Biochemist: The target is an XRE family transcriptional regulator: MPIRVTLDRMLLERRMSLTELCDRVGITMANLSILKTGKAKAVRFSTLEALCRELGCQPGDLLSFDDDDEEDSRDAPR

The starting antibody Fv, with its heavy chain (HC) and light chain (LC) each numbered sequentially, is: VH: QVQLQESGPGLVKPSETLSLTCTVSGGSINNKNVFWTWIRQSPGKGLEWIGHIIVSGVSDYNPSLKSRLTISIDTSKTQFSLKLSSVTAADTAIYYCVRIRLGIYREIWGQGTMVTVSS VL: DIQMTQSPSSLSASVGDRVTITCQASQDIGDHLNWYQQKPGKAPKLLIYDADDLQTGVPSRFSGSGSGTDFTFTISSLQPEDIATYFCQHHVEPPYAFGGGTKVEIK

Computed backbone of the complex, before any changes:
């Protein structure tokens, strides 16, 4: 899936655990897991807003559209 | 292809500092969405996550090791490193460096290096 | 800290048998659980990520299931090359604990 969730980097930079984020946003570990692992087909803008507010970040810090697979493919023949 | 290679002394005396370097080749260390990770494996404790670092220099450590542990990254040398102070026999293990890409389920493991803590 | 309890610690089975290994997390980890295979003298290899997603190039006889606290890893038809030790690991939040491992042998 070319849309990638990079939540774990922000959690590290903010010194916040996933459990703490769940508590602050008011969502279950199961629901956040579906988003973080890319199994959700959608995310509500209200959920994105709550994540950004609690992490002090922008949506682009949590989501990327990029070809990191292109970097891995180019790395193979070196 | 990105490759990781651990290097450092295989024998360390008790109370001294274990120091290991992971050299990254075939790619850069500059991707901000990589956890540059240390994991060890011993007969007594099995596989144990030690800690990780991102390119900005922010790191996190296993609480069991945190007081003795420093992980560092050197982008100019394409390396990241582990220092574990005041070692005992319990620190005898195979040490692996691991590249974990966030958002992609692809991990690259070094071959591992055996470190023995003995007099 | 989240702890992983893996069982059994070892098993012996015949070629063609169905093999099942379990992991239990000490708290809800969603589907943040990976399964690794380790052959003697080698680094662990990721087989299954996020509970049930098969890594590229991994044979379809390997599968995973579960969410929350109870997880299962299955080899549908054991092959001789599947002799290895298998580990689960959660990746919810540090420290990322591994299970104790399951050594799988051919009878």

Every structure and effect on binding here is a computational prediction, not a measurement.

The first round makes HC R106→S, replacing an arginine that rests against the target's D72. Is the variant predicted to bind worse than the starting design?

Structural biologist: No, they're comparable. Serine makes no lasting contact with the target, so the arginine's contact seems to add little here. The starting design stays.

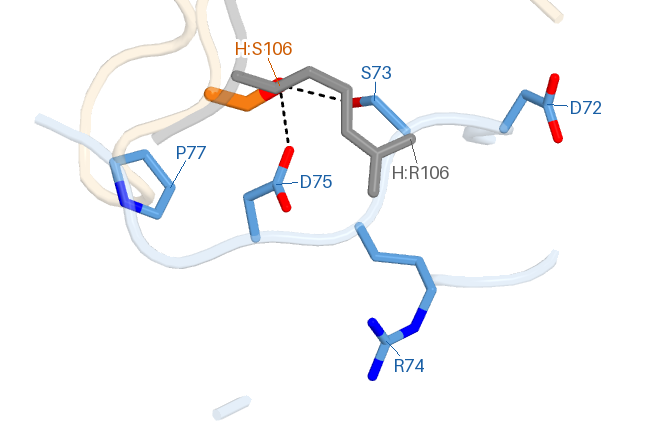
HC R106→S near the target's D72 and D75, with the old side chain gray, the new one orange and target residues blue. These views use one predicted model apiece and draw its polar contacts as dashes; the text follows the consensus of the predictions, so the two can differ.

Biochemist: Next come HC G26→Q and HC F35→N. G26 grazes the target's D75, while F35 packs against its D8 and L12. How do they alter the interaction?

Structural biologist: The predicted interaction is greatly diminished, and both are dropped. The complex can't be modelled with confidence, so there are no new contacts to read. Swapping an aromatic ring for a small polar group beside L12 may cost hydrophobic packing, but the two changes can't be separated.

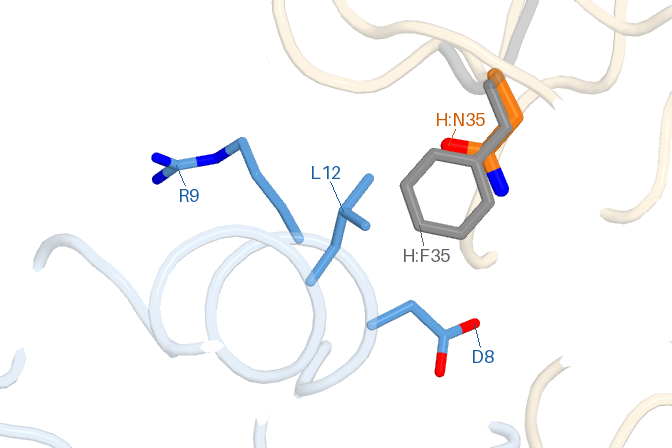
HC F35→N beside the target's D8, R9 and L12.

Biochemist: Now HC F35→Y alters that same ring, and HC R99→I replaces an arginine salt-bridged to the target's D72. Is the pair an upgrade?

Structural biologist: No, it's a predicted downgrade, and neither is kept. Tyrosine stays against D8 and hydrogen-bonds to its backbone, but leaves L12. Isoleucine has no steady target contact. HC N31 also loses its hydrogen bond to the target's E71, and HC N33 its packing on T6. Either the lost leucine packing or the lost salt bridge could be responsible.

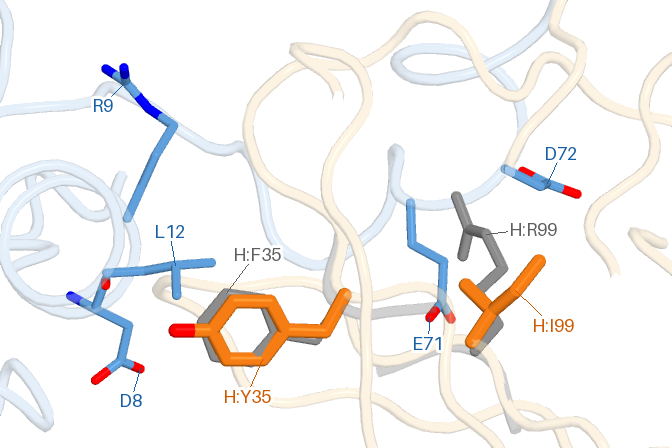
HC F35→Y and HC R99→I with the target's D8, L12 and D72.

Biochemist: LC D50 lies against the target's T37 and makes a backbone hydrogen bond to K39. Does LC D50→G bind worse?

Structural biologist: No, it's predicted to bind better, and becomes the best design so far. Glycine keeps the backbone bond, which needs no side chain, and HC Y105 now packs on T37. Removing the aspartate probably makes room for that ring, outweighing the loss of HC N31's hydrogen bond to E71.

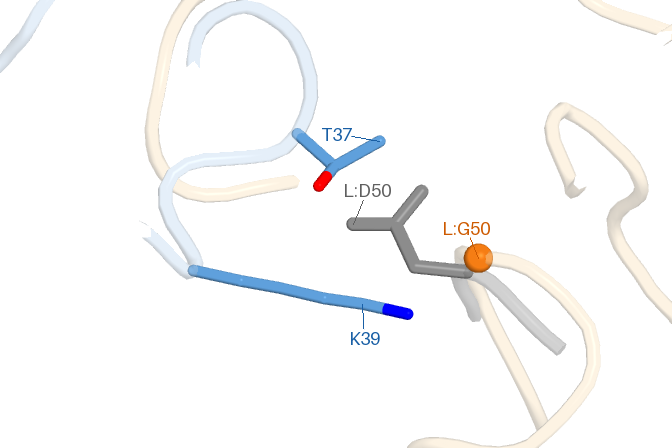
LC D50→G beside the target's T37 and K39.

Biochemist: Then HC K32→R and HC N33→D. K32 lies against the target's like-charged R9, while N33 hydrogen-bonds to R9 and packs on T6. What happens to the interaction?

Structural biologist: It's enhanced in the prediction, and both are carried forward. D33 forms a salt bridge with R9. R32 still sits beside that positive charge, but also hydrogen-bonds to the target's backbone at G60 and L63. LC E93 gives up a hydrogen bond to the target's T19. Charge pairing and arginine's extra hydrogen-bond donors could both help, though neither change is isolated.

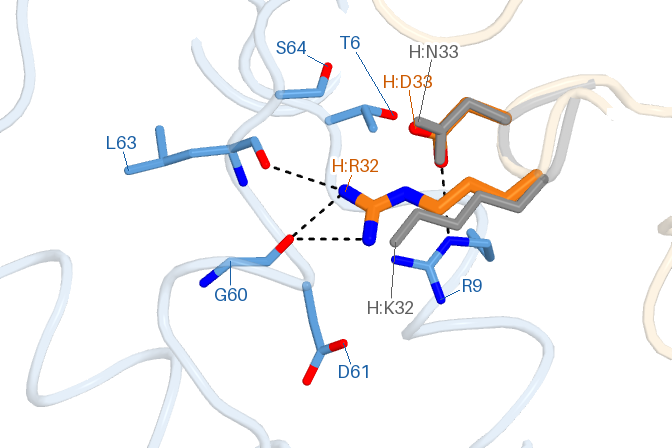
HC K32→R and HC N33→D near the target's R9, G60 and L63.

Biochemist: Is HC F35→W with HC R106→S an upgrade on that? F35 packs on the target's D8 and L12, and R106 now only brushes D75.

Structural biologist: No, it's a large predicted downgrade, so both are discarded. Tryptophan keeps D8 but loses L12, and serine skims D72. New hydrogen bonds elsewhere, including HC S56 to the target's E13 and HC Y105 to K36, don't compensate. Since R106→S alone made little difference in an earlier design, the bulky tryptophan is the likelier cause.

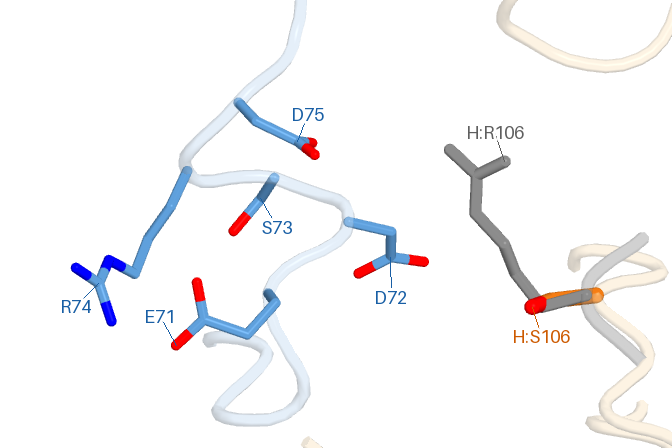
HC R106→S near the target's D72 and D75.

Biochemist: HC I104 packs on the target's R4, and LC H32 on its L18, S33 and K36. Is binding worse with HC I104→M and LC H32→Y?

Structural biologist: No, the predictions are comparable, and neither is adopted. Both keep the old contacts. Methionine also reaches the target's D69, while tyrosine adds M29 and hydrogen bonds to the backbone of L32 and S33. The contacts don't explain why this brings no gain.

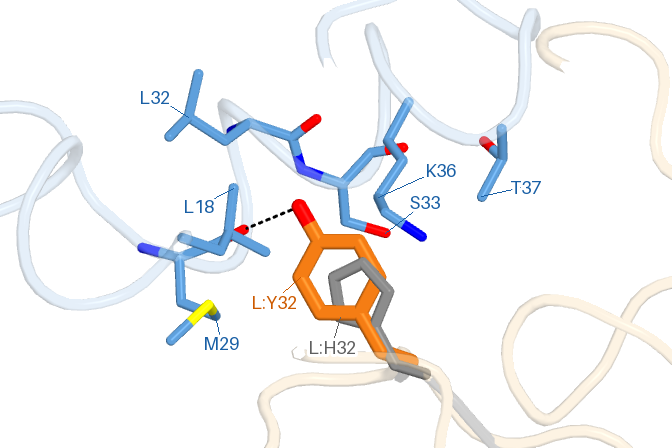
LC H32→Y among the target's L18, M29, L32, S33 and K36.

Biochemist: HC S59 makes a backbone hydrogen bond to the target's R15. How does HC S59→T affect the interaction?

Structural biologist: It leaves the modelled interaction essentially unaltered, so serine stays. Threonine makes the same bond, which presumably has little need of a particular side chain.

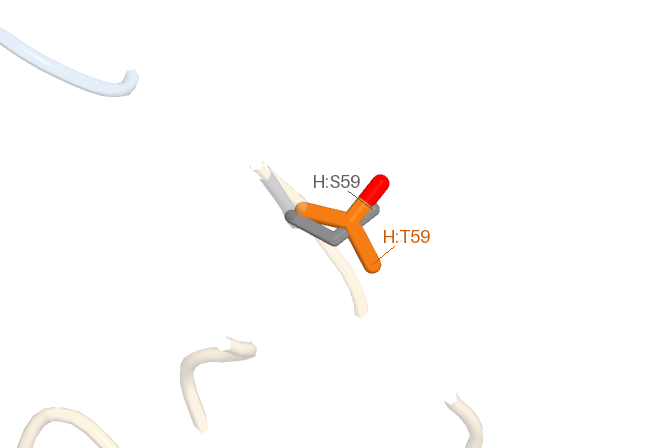
HC S59→T, with no target residue close enough to be drawn.

Biochemist: HC I54 packs against the target's R9, L12 and E13. Is HC I54→P an upgrade?

Structural biologist: No, it's a computed downgrade, and isoleucine remains. Proline touches only L12, although HC F35 picks up R9. Its compact ring probably covers less of this helix, and may constrain the binder's backbone too.

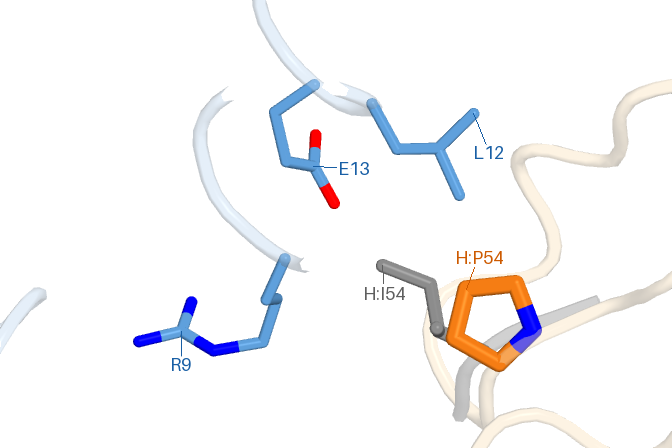
HC I54→P facing the target's R9, L12 and E13.

Biochemist: Nearby, HC S56 just brushes the target's E13. Does HC S56→Y bind worse than the best design so far?

Structural biologist: No, they're predicted to be comparable, and it isn't kept. Tyrosine only grazes R9 and E13, so the larger side chain apparently finds little to pack against.

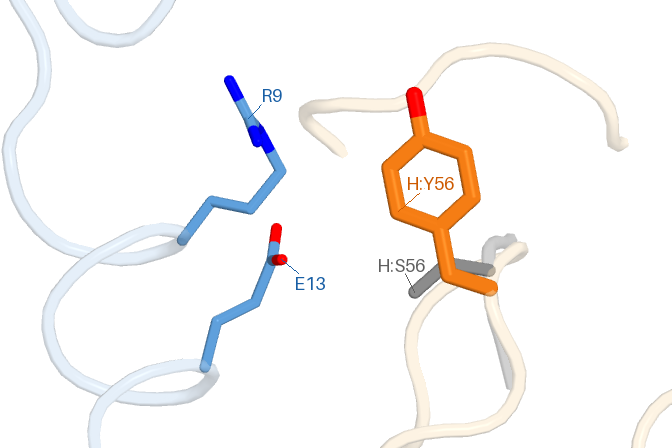
HC S56→Y near the target's R9 and E13.

Biochemist: LC D31 hydrogen-bonds to the target's S33 and forms a salt bridge with K39. What does LC D31→Y do to the interaction?

Structural biologist: The predicted interaction is enhanced, making this the best design so far. Tyrosine packs on S33, I34 and K39, with a backbone hydrogen bond to S33. LC D28 and LC V92 gain packing on the target's M29, and LC E93 regains its bond to T19, while HC R32 loses its bond to L63. Covering nonpolar surface seems worth more than the salt bridge, perhaps because LC D52 and D53 also pair with K39.

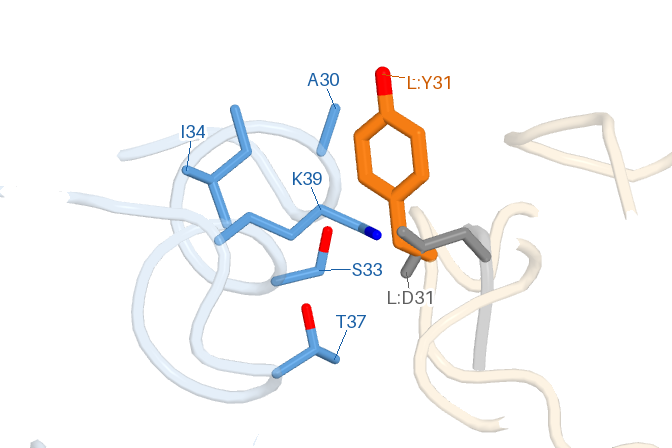
LC D31→Y beside the target's S33, I34 and K39.

Biochemist: Take HC F35→I with LC G30→K. F35 sits on the target's D8 and L12, and G30 lightly touches M29, A30 and S33. Is that an upgrade?

Structural biologist: No, it's a steep predicted downgrade, and both are dropped. Lysine packs on M29 and S33, but isoleucine has no stable target contact. Despite new hydrogen bonds elsewhere, HC D60 loses the target's L12 and R15, and HC L102 loses D8. That suggests the phenylalanine supports this whole patch, though the lysine may share the blame.

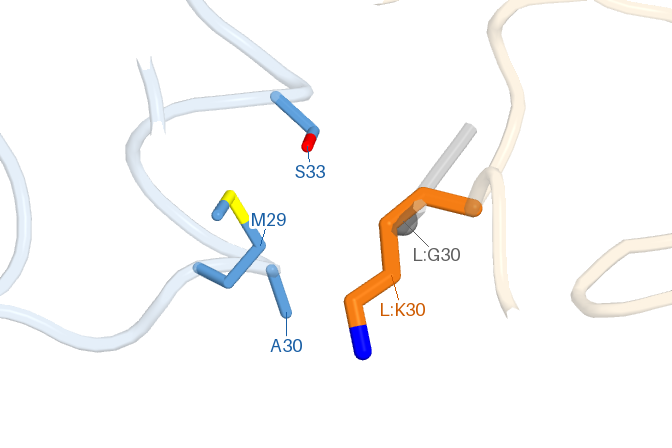
LC G30→K near the target's M29, A30 and S33.

Biochemist: HC G103 makes only glancing contact with the target's R4 and T6. Is binding worse with HC G103→A?

Structural biologist: No, it's comparable in the prediction, so glycine stays. Alanine packs on T6, and HC F35 gains R9. However, HC D60 loses its salt bridge to R15, HC L102 leaves R9 and LC D28 leaves M29. The gains and losses may cancel.

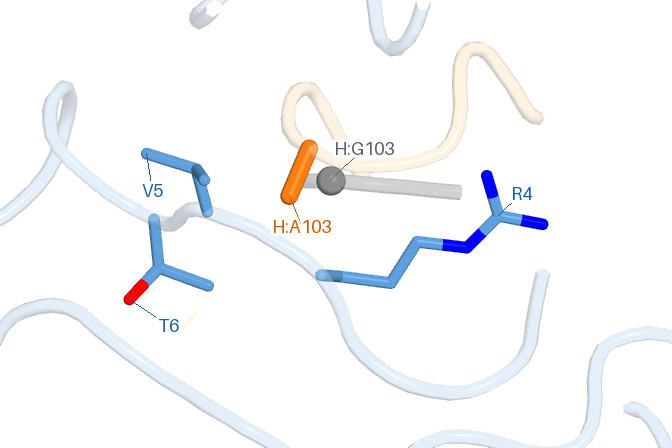
HC G103→A beside the target's R4 and T6.

Biochemist: HC S59→T returns, now in the design carrying LC Y31. Serine still makes its backbone bond to the target's R15. How does the interaction respond?

Structural biologist: It's predicted to stay much the same, and serine is retained. The bond again persists, so the added methyl group appears to offer nothing.

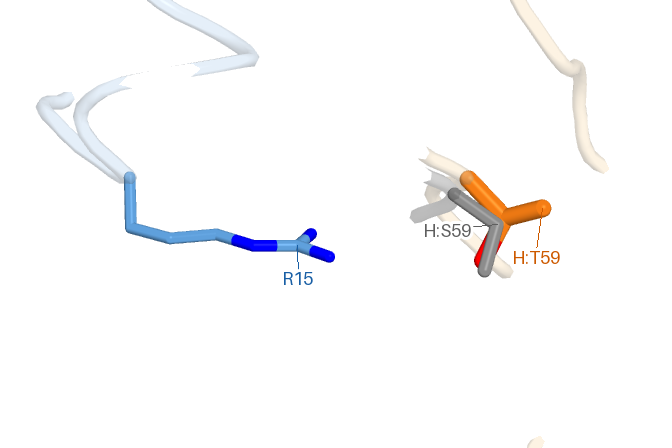
HC S59→T near the target's R15.

Biochemist: HC G26 has no steady contact with the target in this design. Is HC G26→F an upgrade?

Structural biologist: No, it's a predicted sideways move and isn't adopted. Phenylalanine makes no lasting contact either, so this position probably lies outside the working interface.

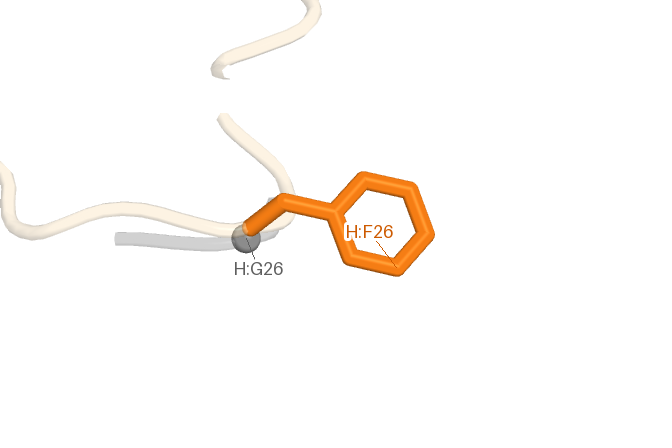
HC G26→F, with no target residue near enough to be drawn.

Biochemist: Which design is best overall?

Structural biologist: The one with HC K32→R, HC N33→D, LC D31→Y and LC D50→G. It's predicted to bind far better than the starting design, with a confidently modelled interface. Its sequence is: VH: QVQLQESGPGLVKPSETLSLTCTVSGGSINNRDVFWTWIRQSPGKGLEWIGHIIVSGVSDYNPSLKSRLTISIDTSKTQFSLKLSSVTAADTAIYYCVRIRLGIYREIWGQGTMVTVSS VL: DIQMTQSPSSLSASVGDRVTITCQASQDIGYHLNWYQQKPGKAPKLLIYGADDLQTGVPSRFSGSGSGTDFTFTISSLQPEDIATYFCQHHVEPPYAFGGGTKVEIK

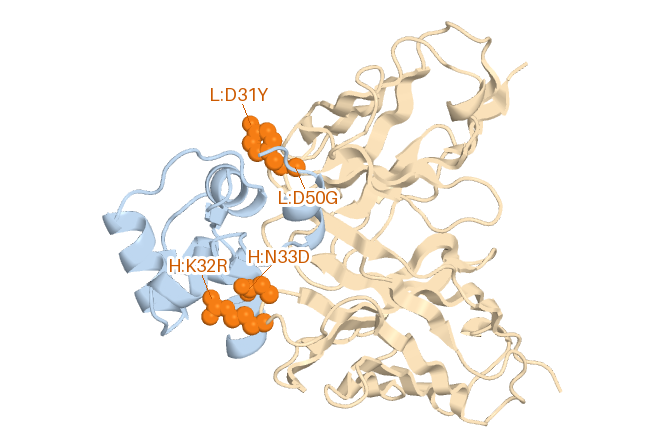
The whole final complex, with the target pale blue, the binder pale orange and side chains that differ from the start as orange spheres.

Biochemist: So what does this target want from a binder?

Structural biologist: The predictions favor hydrophobic cover on the target's D8-to-E13 stretch, especially L12, from HC F35, I54, V58 and L102. Polar contacts surround it: HC D33 pairs with R9, HC R32 reaches the backbone of G60, and HC D60 pairs with R15. HC R101 and R106 meet the acidic D66 and D72, although R106 looked dispensable earlier.

Around the target's S33 to K39, they favor an aromatic ring at LC 31 and glycine at LC 50, which seems to let HC Y105 reach T37. LC D52 and D53 supply negative charge for K39, while LC H32, V92 and E93 hold the area around L18 and T19.

They argue against proline at HC 54 and against replacing HC F35: every replacement fared worse, though always alongside another change. Extra bulk at HC 26, 56, 59 or 103 brings no predicted gain.